The target is an AlpA family transcriptional regulator from Pelomonas saccharophila.

Target sequence: MARLLRIESVLAQTGQARTTHYECVAAGTMTSPIKIGPRASAWPDDEVDAIVKARIGGATDDDLRRLVTRLHAERKALAAQREASHAA

Starting nanobody, numbered sequentially along the chain: QVQLVESGGGLVQAGDSLRLSCAASGRTFSDYSMGWFRQALGKEREFVAVILWIDDFTYYTDSVKGRFTISRDNAKNTVYLQMNSLKPEDTAVYYCARGDEFGLIRPDGLQPDVYWGQGTQVTVSS

Predicted structure:
């Protein structure tokens, strides 16, 4: 099961400044955060890890946008599974 | 169900300013990122600006940086686009958009599932 990382932990893993991280979120080269409380957000650690590994492997921004699209689709699949379980 | 209603479009002259509004109905407004896209006649819809739900962080396409400002009023469930120093190249139908609960409006035109408004025409004459 994935862990949820707060921004400080995410930045430690990406090596990016806070502003750069949010620019990546807005530009689609980092996944969007999950709301975990009032004014609190986090990122799944497996998503952050996947993006860091892609950058190490020389991924372009277009490669990263495709990866982020896939990661967001996986979130939708998790939400659909939860709703199906509640309906049972 | 989410409905987005744009307003504030019109005919203006180059150098003028215009403020667009987008009123959102339905689900909690403040939980979502909001954005503006535009589509000129005969062109693909393109990203203009987004305001993230987190910290109201803003991001703009290069051609509007310094001229356009996106903002939101969570009490009124409204997002705004202040457009200054308008150019004829800004002529387009402007669409308000809301990201889904798992995605964000992306600047490259590859978009998550989003809700769209019907659009408002902005025409900038030289």
């Amino acid at each position: 099961m994935a862990r949820l990382l707060r921004i400080e932990s995410v930045l430690a893993q990406t090596g990016q400044a806070r502003t750069t991280h949010y620019e990546c979120v807005a530009a689609g080269t980092m996944t969007s955060p999950i709301k975990i409380g009032p004014r609190a957000s986090a990122w799944p650690d497996d998503e952050v890890d996947a993006i860091v590994k892609a950058r190490i492997g020389g991924a372009t921004d277009d490669d990263l946008r495709r990866l982020v699209t896939r990661l967001h689709a996986e979130r939708k699949a998790l939400a659909a599974q939860r709703e199906a379980s509640h309906a049972a | 169900q989410v409905q987005l209603v744009e307003s504030g479009g019109g005919l203006v002259q180059a150098g003028d300013s215009l403020r667009l509004s987008c009123a959102a109905s339905g689900r909690t407004f403040s939980d979502y990122s909001m954005g503006w896209f535009r589509q000129a006649l005969g062109k693909e819809r393109e990203f203009v600006a987004v305001i993230l739900w987190i910290d109201d962080f803003t991001y703009y396409t290069d051609s509007v940086k310094g001229r356009f400002t996106i903002s939101r009023d969570n009490a009124k469930n409204t997002v705004y686009l202040q457009m200054n120093s308008l150019k004829p190249e800004d002529t387009a139908v402007y669409y308000c958009a809301r990201g889904d609960e798992f995605g964000l409006i992306r600047p490259d035109g590859l978009q998550p599932d989003v809700y769209w408004g019907q659009g408002t025409q902005v025409t900038v004459s030289s």

All structures and outcomes here were predicted by a model, and none came from experiment.

## Step 1: Y59→W

The first substitution, Y59→W, enlarged a binder CDR2 ring that lay against target A26 and A27. Predicted binding was essentially unchanged, and Y59 stayed. The tryptophan touched target E23 and A26, apparently trading one small contact for another.

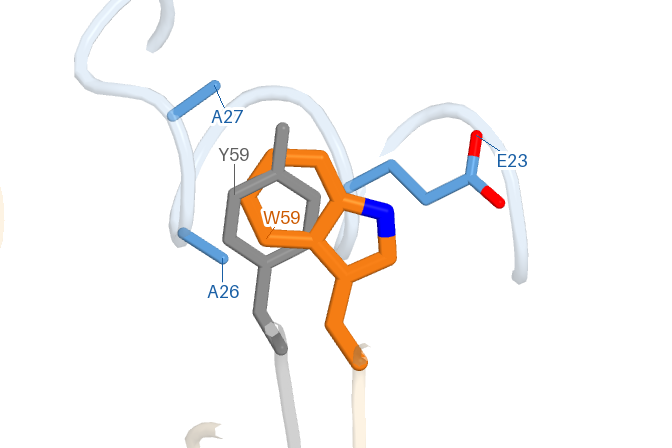
Y59→W near target E23, A26 and A27, with the old side chain gray, the new one orange and target residues blue. Only one of the repeated predictions is pictured each time, with dashes for its possible hydrogen bonds; some don't hold up in repeat predictions, and the text doesn't count them.

## Step 2: I105→R

In CDR3, I105→R put a long, charged side chain where isoleucine had only grazed target A26. The variant ranked lower than the parent sequence and was dropped. It could not be placed reliably on the target, so no contacts explained the loss.

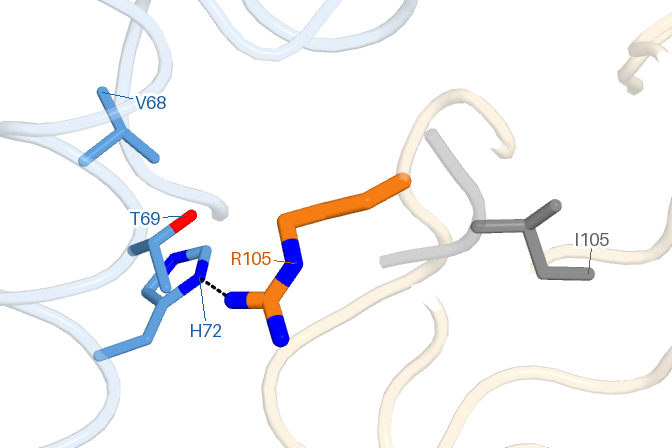
I105→R, shown with target V68, T69 and H72.

## Step 3: I54→V and F57→L

Two CDR2 side chains shrank together in I54→V and F57→L. Binder I54 had rested on target Y22 and P33, and binder F57 on target T19, Y22 and E23. The pair was inferior by the score and was discarded. Its binding mode was uncertain; lost hydrophobic surface was a plausible cause, but neither substitution could be blamed individually.

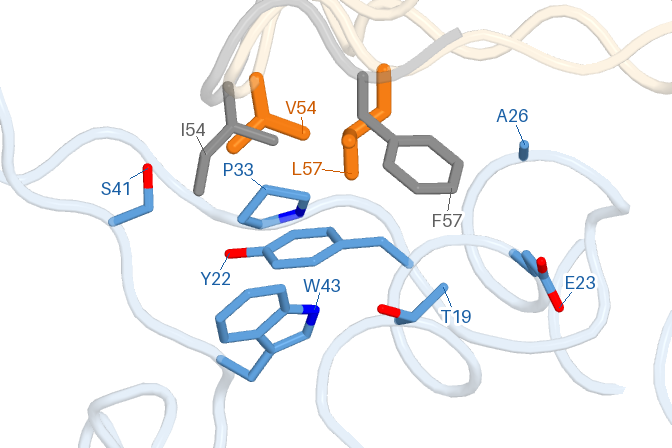
I54→V and F57→L, with target residues including T19, Y22, E23 and P33.

## Step 4: D31→E

D31→E lengthened a CDR1 acid that formed a salt bridge with target K35. The design ranked about level with the parent sequence, which was retained. The glutamate only brushed that lysine, while binder L104 picked up target S32. The exposed ion pair may have been worth little, or the new contact may have compensated.

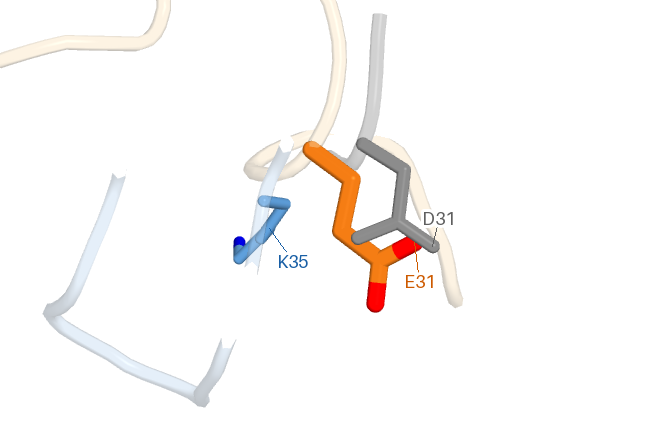
D31→E beside target K35.

## Step 5: F57→P

F57→P removed the CDR2 ring covering target T19, Y22 and E23. Predicted binding was reduced, so phenylalanine remained. No dependable complex emerged. Proline could probably cover little of that helical surface, and its constrained backbone may also have disturbed the loop.

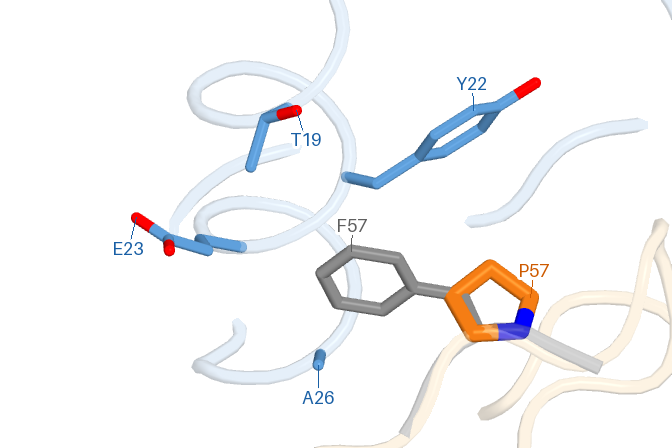
F57→P laid onto the earlier design's pose, with target T19, Y22, E23 and A26.

## Step 6: F57→V

F57→V exchanged the same ring, on target T19, Y22 and E23, for a short, branched side chain. This variant ranked lower and was set aside. Its placement was unresolved, but valine lacks proline's backbone restriction, so the missing aromatic face became the simplest explanation for all the losses involving this position.

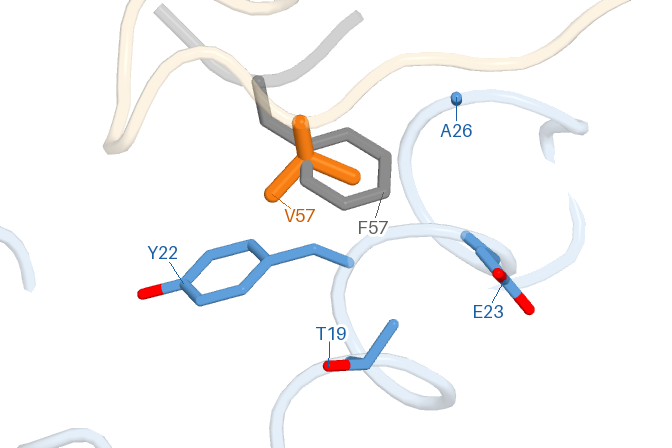
F57→V, shown with target T19, Y22, E23 and A26.

## Step 7: L52→Y

Binder L52, in CDR2, sat against target A26, and L52→Y introduced a phenol ring there. By the score the result was inferior, and leucine was kept. The tyrosine may have been too bulky for this spot, although the modelled complex was too uncertain to establish a clash.

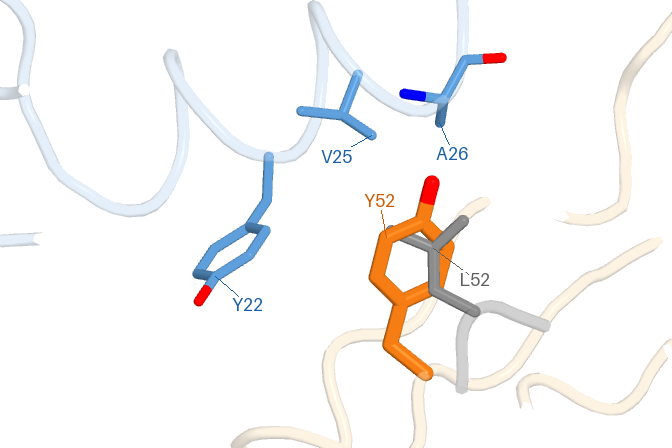
L52→Y with target Y22, V25 and A26.

## Step 8: W53→F

W53→F trimmed a CDR2 aromatic that spanned target P33, K35 and S41. Predicted binding improved, and the variant became the parent sequence. The phenylalanine kept only target P33, but binder I54 now reached target W43 and binder D55 leaned on target Y22. Binder L104 lost target V25. The smaller ring may have let its CDR2 neighbours settle closer to the target's aromatics.

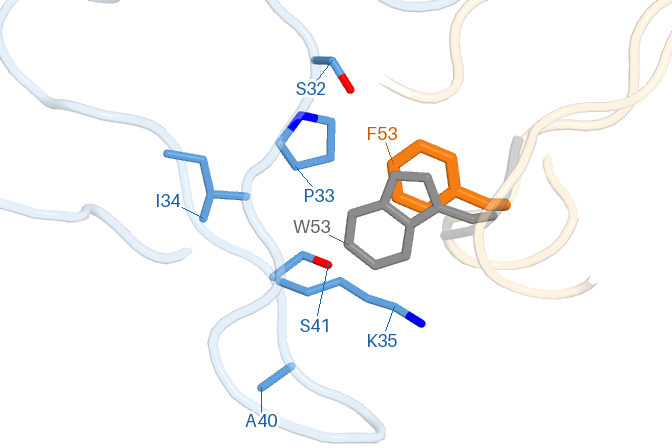
W53→F, with target residues including P33, K35 and S41.

## Step 9: Y59→L

In the new parent sequence, binder Y59 touched target E23 and A26. Y59→L made this CDR2 side chain smaller and aliphatic. The design ranked higher and was carried forward. Leucine contacted only target E23, and binder R106 gained target G28 while losing a hydrogen bond to target T69. Binder P107 also left target A27, and binder D113 lost its salt bridge with target K76. These changes, mostly losses, did not readily explain the gain.

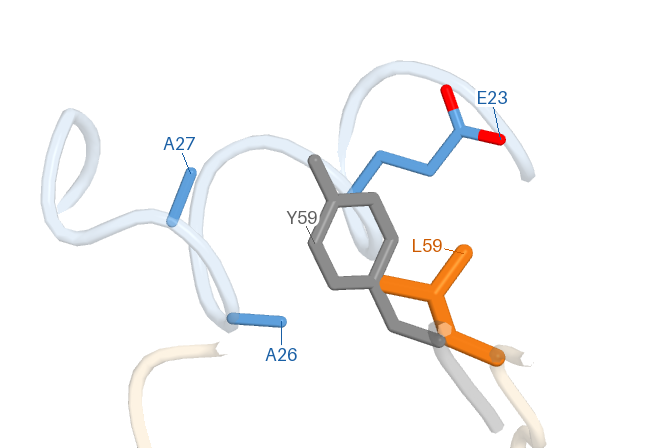
Y59→L near target E23, A26 and A27.

## Step 10: I54→F

I54→F placed an aromatic ring at the CDR2 position lying against target Y22, P33 and W43. It proved superior by the score and entered the parent sequence. The phenylalanine held those contacts and added target V25, while binder S30 gained a backbone hydrogen bond with target K35. The ring probably filled this hydrophobic patch more completely, consistent with the earlier loss when valine was part of a double substitution.

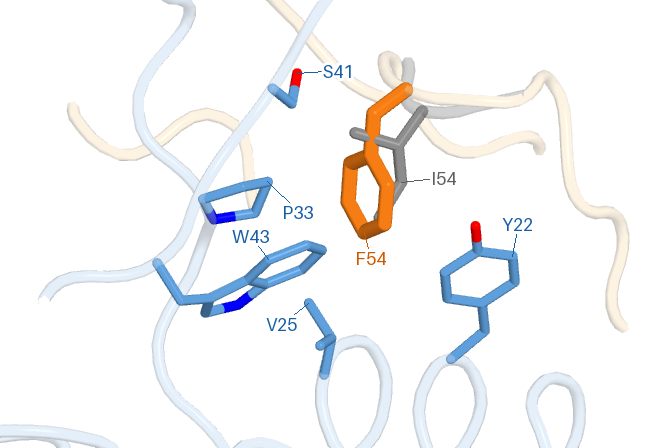
I54→F among target Y22, V25, P33, S41 and W43.

## Step 11: P107→V and V114→I

This step combined P107→V and V114→I in CDR3. The proline had skimmed target A26 and A27, whereas binder V114 made no lasting contact. Together they improved predicted binding, and both were adopted. Binder V107 nestled against target A26 and formed a hydrogen bond with it, backbone to backbone. Binder I114 found no consistent partner, and binder F102 and L104 lost their contacts with target S32. Replacing proline frees an amide NH, which suggested a mechanism, but neither substitution was tested alone.

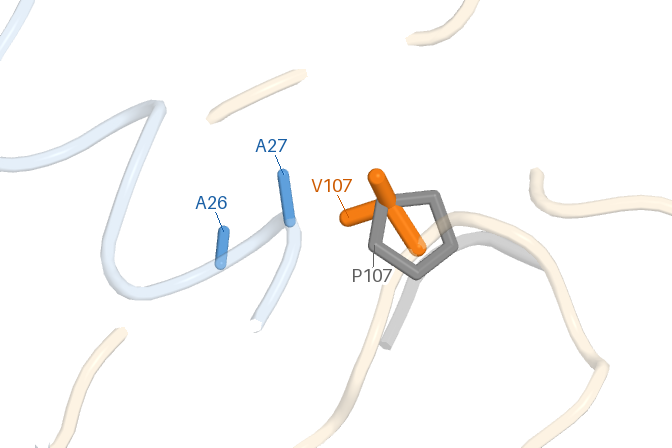
P107→V beside target A26 and A27.

## Step 12: R106→Y

R106→Y replaced a CDR3 arginine that touched target G28 and sat close to the like charge of target R65. The ranking hardly moved, and arginine stayed. The tyrosine lay across target A27, G28 and R65, and binder F102 and L104 regained target S32. Removing the charge brought no clear benefit, perhaps because solvent already screened the repulsion.

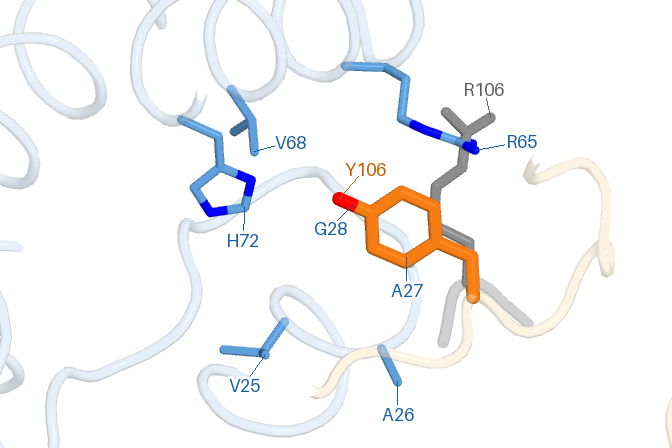
R106→Y, with target residues including A27, G28 and R65.

## Step 13: D55→N

D55→N neutralised a CDR2 acid that formed a salt bridge with target R18 and both touched and hydrogen-bonded to target Y22. Predicted binding remained about the same, so the parent sequence stood. Asparagine lost the bridge but kept both interactions with the tyrosine, suggesting that shape and hydrogen bonding mattered more than charge. Elsewhere, binder F102 recovered its backbone hydrogen bond with target S32, and binder L52 left target Y22.

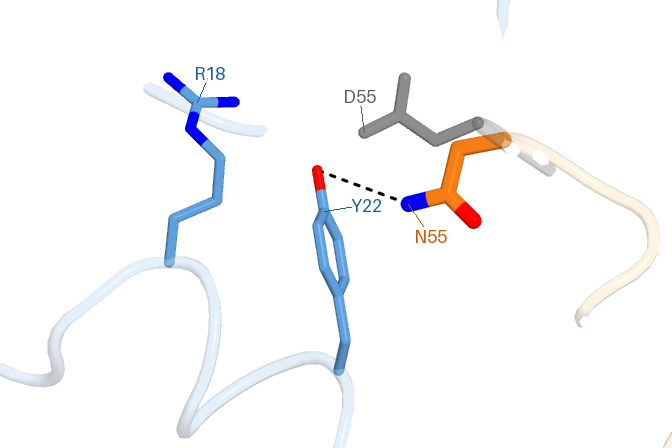
D55→N with target R18 and Y22.

## Step 14: D108→W

By now binder D108, in CDR3, made only glancing contact with target R65. D108→W swapped the acid for a large indole. The variant was inferior by the score and was not kept. Tryptophan rested on target R65, and binder F102 and L104 regained target S32, but binder L52 and R106 lost target Y22 and G28, respectively. The bulk may have displaced the loops, or a negative charge may have been useful near the two arginines.

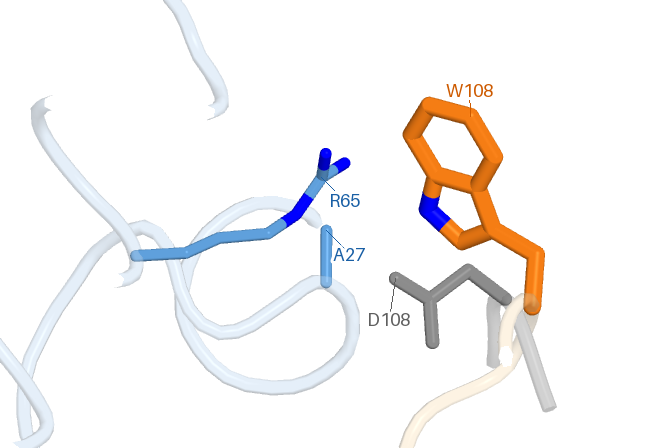
D108→W near target A27 and R65.

## Step 15: F53→K and L104→V

F53→K in CDR2 came with L104→V in CDR3. The phenylalanine had covered target P33 and K35, and the leucine target V25. Predicted binding was sharply reduced, and both were rejected. The lysine found no stable contact, and the valine touched target G28 instead. Binder S30 and D31 lost their bonds to target K35, and binder F54 lost target Y22. New contacts from binder L52 to target A26, and from binder F54 and F102 to target S32, did not compensate. Repulsion from target K35 was a plausible cause, though the shortened CDR3 side chain could also have contributed.

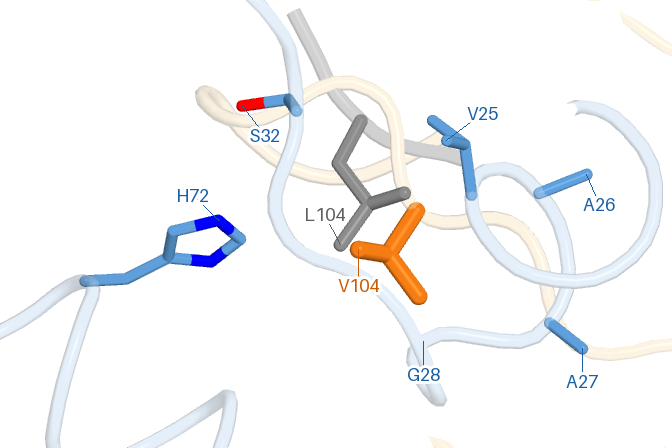
L104→V, with target residues including V25, G28 and S32.

## Step 16: L52→S

L52→S put a small polar group in place of the CDR2 leucine, which now lay on target Y22. The design ranked about the same, and leucine was retained. Serine made no persistent contact. Binder S30, F54 and F57 lost target K35, W43 and T19, respectively, while binder F102 regained target S32. Given the earlier tyrosine result, this position seemed to tolerate losing bulk better than gaining it.

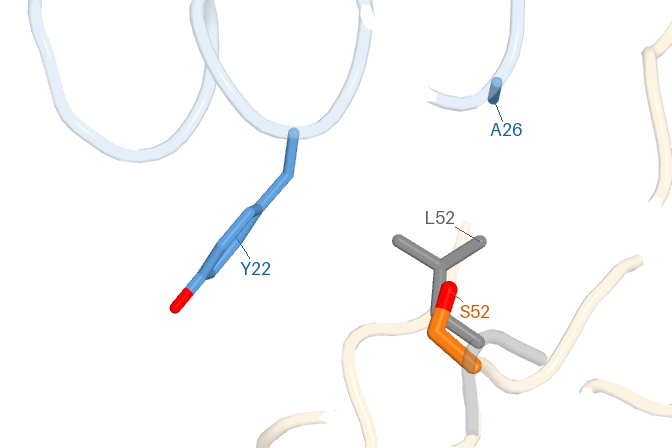
L52→S near target Y22 and A26.

## The resulting design

The best design came from step 11 and carried W53→F, I54→F, Y59→L, P107→V and V114→I. It ranked far higher than the starting nanobody, and its interface was predicted with confidence.

Final sequence: QVQLVESGGGLVQAGDSLRLSCAASGRTFSDYSMGWFRQALGKEREFVAVILFFDDFTLYTDSVKGRFTISRDNAKNTVYLQMNSLKPEDTAVYYCARGDEFGLIRVDGLQPDIYWGQGTQVTVSS

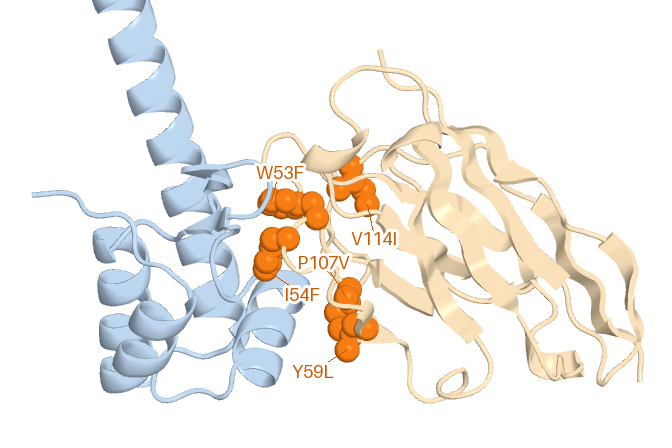
The whole final complex, with the target pale blue, the binder pale orange and side chains that differ from the start as orange spheres.

The predictions favored an aromatic CDR2 core: binder F54 in the patch formed by target Y22, V25, P33 and W43, binder F57 along target T19, Y22 and E23, and binder F53 over target P33 and K35. Bigger was not always better, since phenylalanine outranked tryptophan at 53 and leucine outranked tyrosine at 59.

In CDR3, the favored design set binder L104 on target V25 and binder V107, with its free backbone amide, on target A26, although neither contribution was isolated. Binder E101 paired with target K76, and binder F102 lay on target H72, R75 and K76, but these positions were never varied. The salt bridges from binder D31 and D55 each appeared dispensable.

The predictions argued against small non-aromatic residues at binder position 57, tyrosine at 52, arginine at 105, tryptophan at 108 and, most strongly, lysine at 53 combined with valine at 104.